# Designing a nanobody against a Corynebacterium DUF5318 protein

The target is a DUF5318 domain-containing protein from Corynebacterium; the sequence used may cover just one domain.

Target sequence: MQRKVMRADGVLGYTREAIVPIVTGVSWTETRNHQLDRQRLLAEYRRGDISSEELRQSSRRLIDAADFHGEPQDRPCPLCGKRTLKNVIWIFGDNLGKIAGTARSRREVEALAETYGDITAHIVEVCVHCRWNVLLREMLVRVGSGTSKPRVEEK

The site combines a largely hydrophobic patch of strands with neighbouring helices and loops rich in charged and polar residues. The binder is a nanobody, whose three binding loops are CDR1, CDR2 and CDR3.

Starting nanobody: QVQLVESGGGMVQPGGSLRLSCAASGFTFFYTMMSWVRRAPGKGPEWVSTILEFGSGAYYADSVKGRFTISRDNAKNTLYLQMNSLKPEDTALYYCARANVVGIHVDDLSHWGQGTQVTVSS

Structure prediction before any mutation:
């Protein structure tokens, strides 16, 4: 960003942020990367050591979350080949209460971190067609000093 | 063939402790989120605890938080539940289950064992 500078729709801290503001002191730090685990899992699948049925275990809750909160991905699903992959942010934290174990947008996670403190975010790859899913990354979402703490609207 | 076999249940007095084990086979255990679920007499299933893939974190139902500890041994393909300060309300059939990557709800569980009975009574 930029301060930007100018905005637009995908740019600025300066445009339509009034409802769920982006907090400049919020950081996302990767605490674990599962890409090698994903590659190993798919290699086991391709050589027949794991069935496709075993890998297609997304619950209805996960599929619904991917449909509502999921960010489309450019690559095809490694199991069914369709362009139906979504990445979903799933959050956890002892201070989150009933909010833990739910899917959120990036902006919502940042706002929740302002309110509740550090959040563990899981980036999950989901195929909404064939129910493939895998954990891609674990992230720590943290607020720096001096940031404001706006109230978070419930979803 | 996914197989989940629970053990370690039994009868114990209130305030006592038990450690449950679940032997897993037929899937890639360490890539898989694992859960404990219980079914008390006359009730539906209740999620108890989930441990993340690779052991990176664990989550608990409010009713057991602070008393129960989930753990895993990926070298032995075994899931554990250490239960301390047991109460009569903990009496249930306890199941080990595979979870999808978000598995803190019973609807996120795909395969269940046959269960091991825990009875807490005077």
């Amino acid at each position: 960003m930029q301060r930007k500078v100018m905005r637009a729709d995908g740019v600025l801290g300066y445009t339509r942020e009034a409802i769920v503001p982006i907090v400049t002191g919020v950081s996302w730090t990767e605490t674990r990367n599962h890409q090698l685990d994903r590659q190993r899992l798919l290699a086991e699948y391709r050589r027949g050591d794991i069935s496709s049925e075993e890998l297609r275990q997304s619950s209805r809750r996960l599929i619904d979350a991917a449909d509502f909160h999921g960010e489309p991905q450019d690559r095809p699903c490694p199991l069914c080949g369709k362009r139906t992959l979504k990445n979903v942010i799933w959050i956890f934290g002892d201070n989150l209460g009933k909010i833990a174990g739910t899917a959120r947008s990036r902006r919502e996670v940042e706002a929740l971190a302002e309110t509740y403190g550090d959040i563990t975010a899981h980036i999950v790859e989901v195929c909404v067609h064939c129910r493939w899913n895998v954990l891609l990354r674990e992230m720590l979402v943290r607020v720096g000093s001096g940031t404001s703490k706006p109230r978070v609207e419930e979803k | 063939q996914v197989q989940l076999v629970e053990s370690g249940g039994g009868m114990v007095q209130p305030g006592g402790s038990l450690r449950l084990s679940c032997a897993a086979s037929g899937f890639t255990f360490f890539y898989t989120m694992m859960s404990w679920v219980r079914r008390a007499p006359g009730k539906g299933p209740e999620w108890v605890s989930t441990i993340l893939e690779f052991g990176s974190g664990a989550y608990y139902a409010d009713s057991v938080k602070g008393r129960f500890t989930i753990s895993r041994d990926n070298a032995k393909n075994t899931l554990y539940l250490q239960m301390n300060s047991l109460k009569p309300e903990d009496t249930a059939l306890y199941y080990c289950a595979r979870a999808n990557v978000v598995g803190i709800h019973v609807d996120d569980l795909s395969h269940w064992g046959q269960g091991t009975q825990v009875t807490v009574s005077s």

Numbering runs sequentially along each chain, without an antibody scheme. None of these binders has been made or assayed, so all structures and outcomes are computed. Each step is compared with the parent, the best design so far.

## CDR1 and CDR2 beside the target's helices

Problem: What does F30R in CDR1 do?

Solution: Predicted binding is much stronger, and R30 is carried forward. F30 has no lasting partner, whereas arginine forms a salt bridge with target E44, probably the main gain. Binder Y59 also acquires a hydrogen bond to target H122.

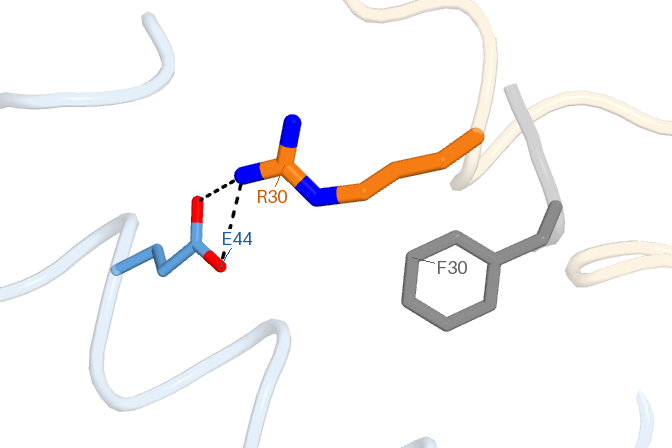
F30R beside target E44, with the old side chain gray, the new one orange and the target blue. Only one of the repeated predictions is pictured each time, with dashes for its possible hydrogen bonds; the text goes by what most predictions agree on, which may be fewer bonds.

Problem: How do E53H and F54D in CDR2 fare together?

Solution: The modelled interface improves, and both join the parent. E53 only grazes target L135, while H53 rests against target H34 and hydrogen-bonds to D37. At position 54, a ring lying against target D37 gives way to a nearby like charge. Histidine therefore seems the likelier contributor, but neither mutation is tried alone.

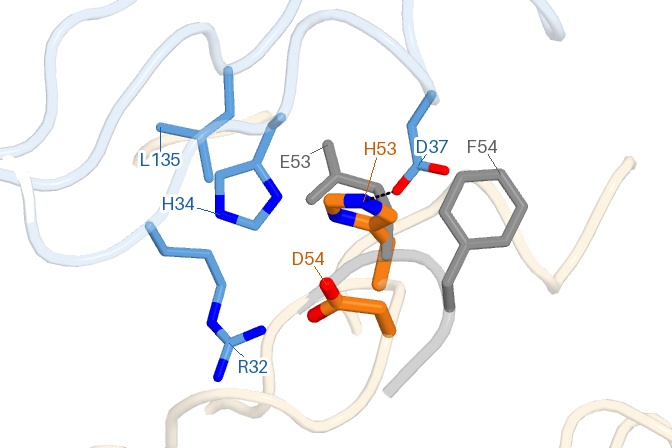
E53H and F54D with target R32, H34, D37 and L135.

## The strand surface and its edges

Problem: What follows from I104G in CDR3?

Solution: It is predicted to be tolerated, without gain, so the parent stays. Glycine gives up isoleucine's packing against target F92 and G101. These contacts may matter little, or shifts elsewhere, including a new hydrogen bond from binder Y59 to target E138, may compensate.

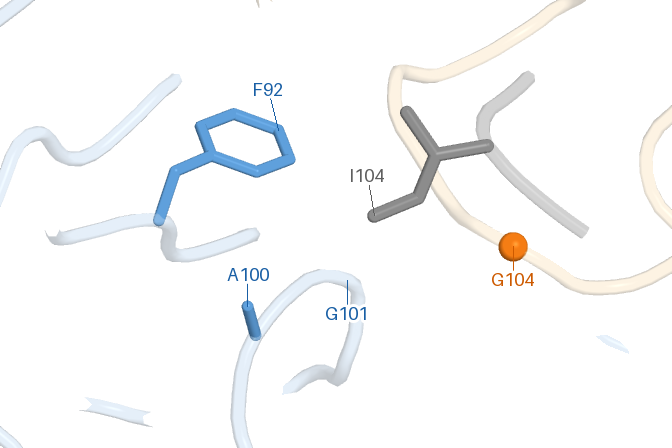
I104G with target F92, A100 and G101.

Problem: Does V101I, one extra carbon in CDR3, matter?

Solution: Predicted binding is about the same, and valine remains. Valine sits against target V124, N133 and V134; isoleucine meets L62 and W90 instead, while binder V102 moves from those two to target F92 and H122. The exchange appears roughly even.

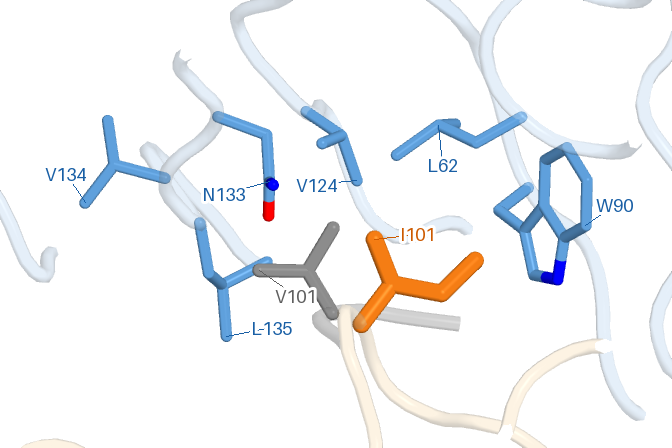
V101I among target L62, W90, V124, N133, V134 and L135.

Problem: What happens with T28I in CDR1 plus I104L in CDR3?

Solution: The calculation strongly disfavors the pair, which is dropped. I28 keeps the backbone hydrogen bond to target E54 but lacks the hydroxyl for threonine's second bond. L104 holds target F92 and loses G101. Since glycine is tolerated at 104, the missing hydroxyl is a plausible cause, though leucine's shape could also contribute.

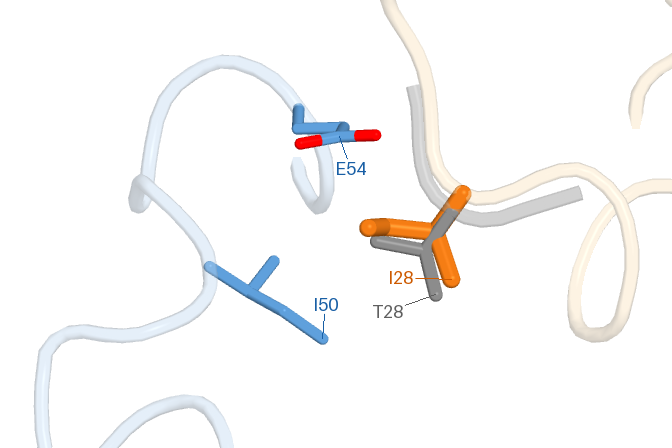
T28I with target I50 and E54.

Problem: And M33F in CDR1 with I104V in CDR3?

Solution: This pair is predicted to be advantageous, and both are kept. F33 lies against target L135, as methionine does, and V104 retains target F92 while releasing G101. A rigid ring may fit L135 better, but the contacts neither explain the gain nor assign it to one mutation.

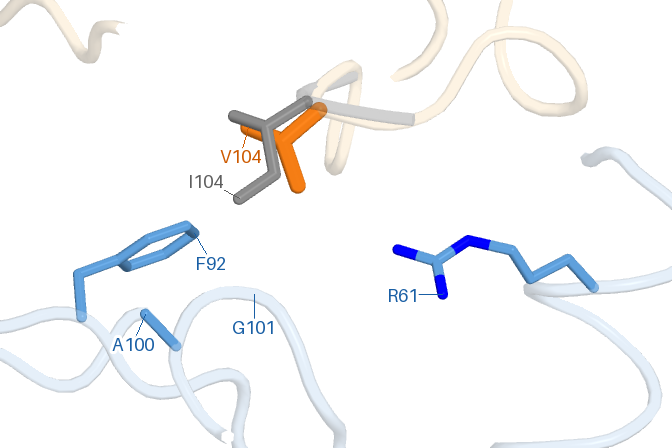
I104V with target R61, F92, A100 and G101.

Problem: How does CDR2 respond to L52I?

Solution: The calculation is indifferent, so leucine stays. Its packing against target H122 and L135 loosens to glancing contacts with isoleucine, while binder N100 gains contact with target Q57. The exact branching at 52 seems unimportant.

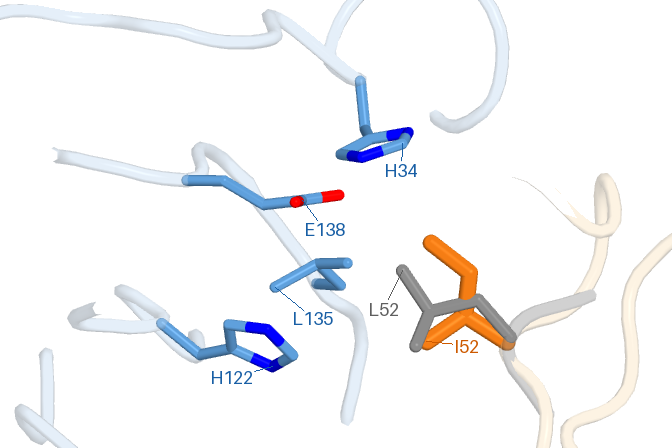
L52I with target H34, H122, L135 and E138.

## CDR1 and the centre of the site

Problem: What is the effect of R30S in CDR1 with D108N in CDR3?

Solution: Predicted binding is far weaker, and neither is adopted. Two salt bridges disappear: binder R30 to target E44, and binder D108 to target R61. N108 still touches R61 and hydrogen-bonds to target S59, but S30 finds no stable partner. Lost charge pairing is the likely cause, with each bridge's share unknown.

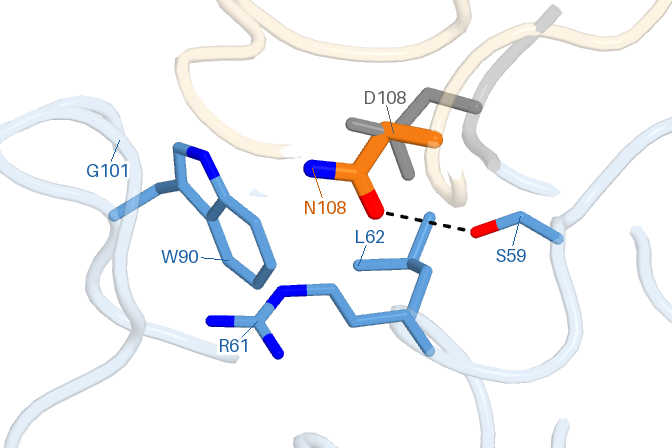
D108N with target S59, R61, L62, W90 and G101.

Problem: What do S56W in CDR2 and V102Y in CDR3 bring?

Solution: The modelled interface deteriorates sharply, so the parent stands. W56 still leans on target R32 but loses serine's backbone hydrogen bond to it. Y102 adds target V124 to valine's partners, L62 and W90. Binder F27 and Y31 both lose contacts, suggesting that one or both large rings disturb how the nanobody sits.

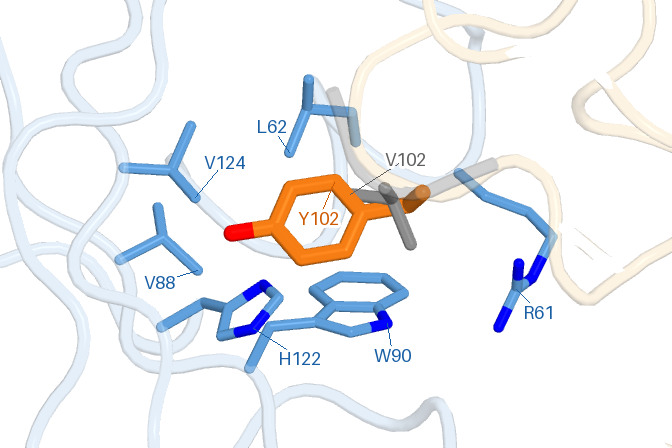
V102Y among target R61, L62, V88, W90, H122 and V124.

Problem: How does Y31N in CDR1 compare with the parent?

Solution: It is disfavored by the calculation, and tyrosine is retained. Y31 spreads across target R40, L41, E44 and I50, whereas asparagine packs only against L41. Both hydrogen-bond to E44, so the ring's broad surface is probably what counts.

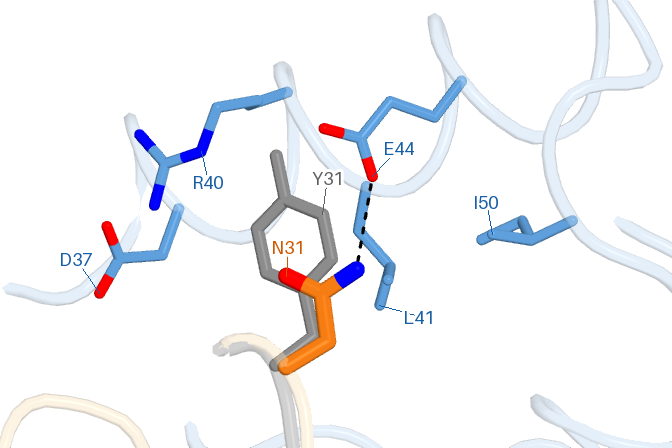
Y31N with target D37, R40, L41, E44 and I50.

Problem: What comes of T28G and F33Y, both in CDR1?

Solution: They are predicted to be very damaging and are discarded. Glycine preserves the backbone bond to target E54 but loses threonine's side-chain bond and its packing against target I50. Y33 scarcely reaches target L135, perhaps because its hydroxyl suits that apolar neighbour poorly. Either mutation could be responsible.

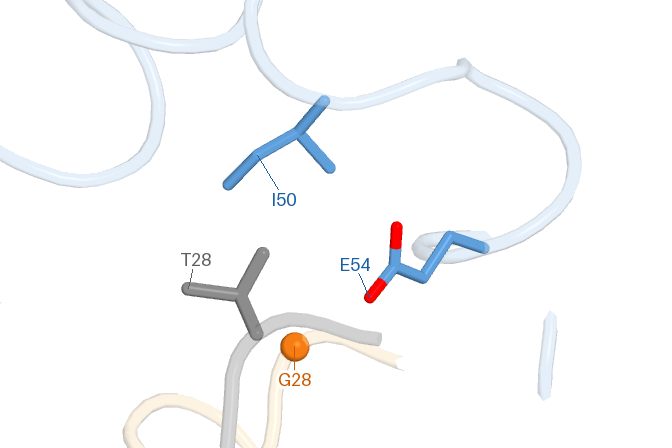
T28G with target I50 and E54.

## CDR3 and the polar rim

Problem: How do N100P and D107G affect CDR3?

Solution: Predicted binding is weaker, leaving the parent unchanged. Proline cannot reproduce asparagine's hydrogen bond to target S59 and merely brushes Q57. Glycine loses aspartate's faint contacts with target S59 and R61. Both mutations also alter backbone flexibility, so loop shape may play a part.

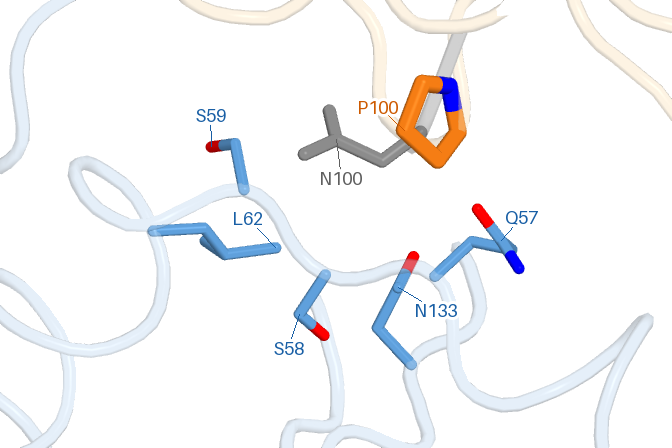
N100P with target Q57, S58, S59, L62 and N133.

Problem: What about V101Y in CDR3?

Solution: The modelled interface deteriorates, and valine is kept. Tyrosine retains target V124 and reaches L62 and W90, but gives up packing against N133 and V134 and a backbone hydrogen bond to N133. Isoleucine shifts similarly at no cost in an earlier parent, so the ring's size or polarity may be the difficulty.

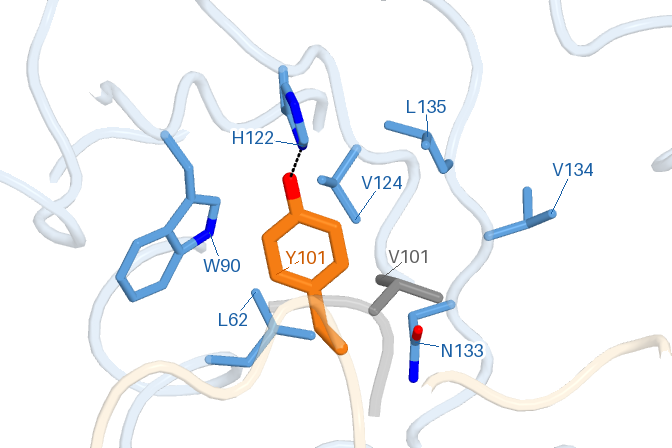
V101Y among target L62, W90, H122, V124, N133, V134 and L135.

Problem: Where do T28Y in CDR1 and V101L in CDR3 lead?

Solution: Predicted binding is much weaker, and both are set aside. Y28 gains packing and a backbone partner at target D49 but loses the side-chain hydrogen bond to E54. L101 leaves target V124, N133 and V134 for L62 and W90, losing the backbone bond to N133. The two effects cannot be separated.

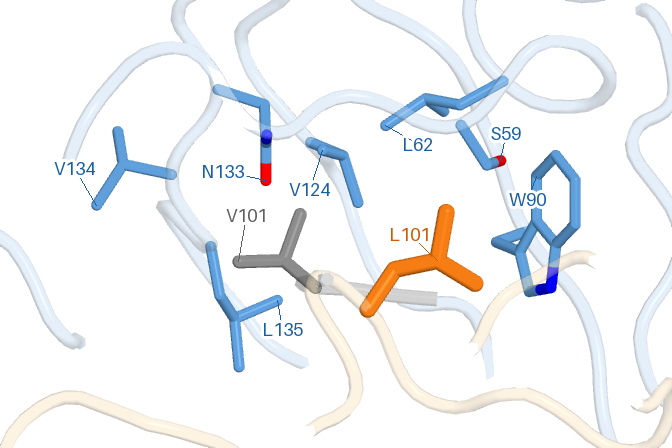
V101L among target S59, L62, W90, V124, N133, V134 and L135.

Problem: What does T28H in CDR1 do alone?

Solution: It is predicted to be tolerated but no better, so threonine stays. Histidine preserves the packing against target I50 and both hydrogen bonds to E54, adding one to the backbone of target D49. This supports the inference that position 28 benefits from a side chain that bonds to E54.

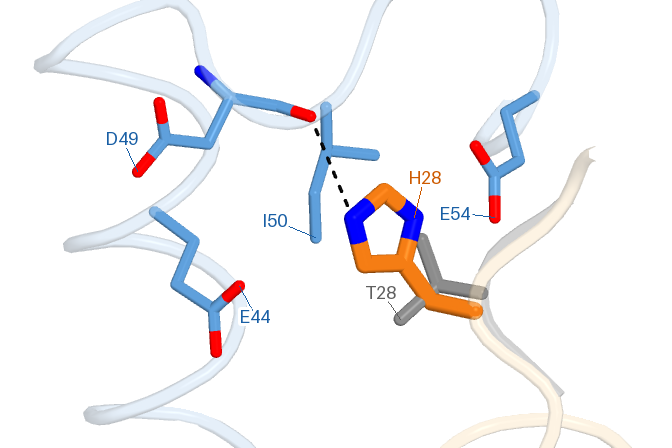
T28H with target E44, D49, I50 and E54.

Problem: How does D107I in CDR3 fare?

Solution: It is strongly disfavored by the calculation and is not kept. Aspartate only skims target S59 and R61, and isoleucine has no lasting contact. Yet the whole nanobody shifts, and binder F27, T28 and Y31 lose packing. Direct contacts do not explain so large an effect; D107 may support the loop's shape or complement the charge of R61.

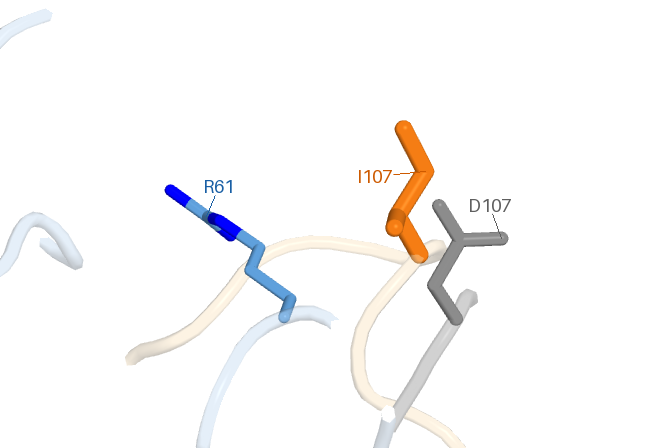
D107I with target R61.

## The whole interface

The best design carries F30R, M33F, E53H, F54D and I104V. Its interface is modelled with confidence, and its predicted binding is far stronger than that of the start.

Final nanobody: QVQLVESGGGMVQPGGSLRLSCAASGFTFRYTFMSWVRRAPGKGPEWVSTILHDGSGAYYADSVKGRFTISRDNAKNTLYLQMNSLKPEDTALYYCARANVVGVHVDDLSHWGQGTQVTVSS

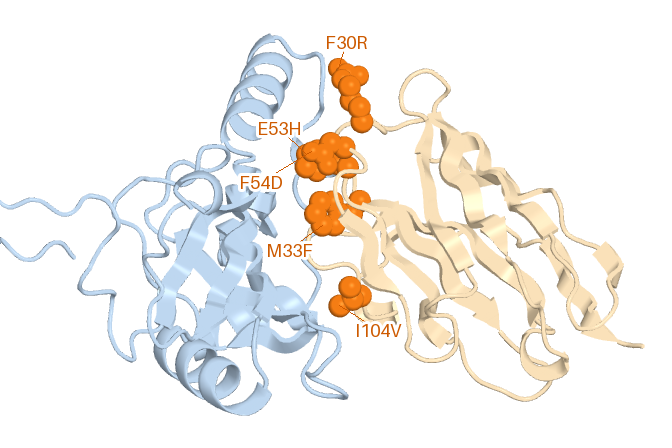
The final complex, with the target pale blue, the binder pale orange and side chains that differ from the start as orange spheres.

In CDR1, the predictions favor arginine at 30 to pair with target E44, a broad ring at 31 over target R40, L41 and I50, and threonine or histidine at 28 to hydrogen-bond with target E54. They also favor F33 against target L135 and, in CDR2, H53 beside target H34 and D37, although each arrives with a second mutation.

In CDR3, they favor compact hydrophobic side chains at 101 and 102 for the patch around target L62, W90 and V124. They also support keeping N100 and the aspartates at 107 and 108 near target S59 and R61. Binder positions 52 and 104 allow some variation.

The clearest things to avoid are a small polar residue at 31, tyrosine at 101 and a hydrophobic replacement at 107. Paired mutations also argue against removing both salt bridges, placing large rings at 56 and 102 together, or giving up the side-chain hydrogen bond at 28.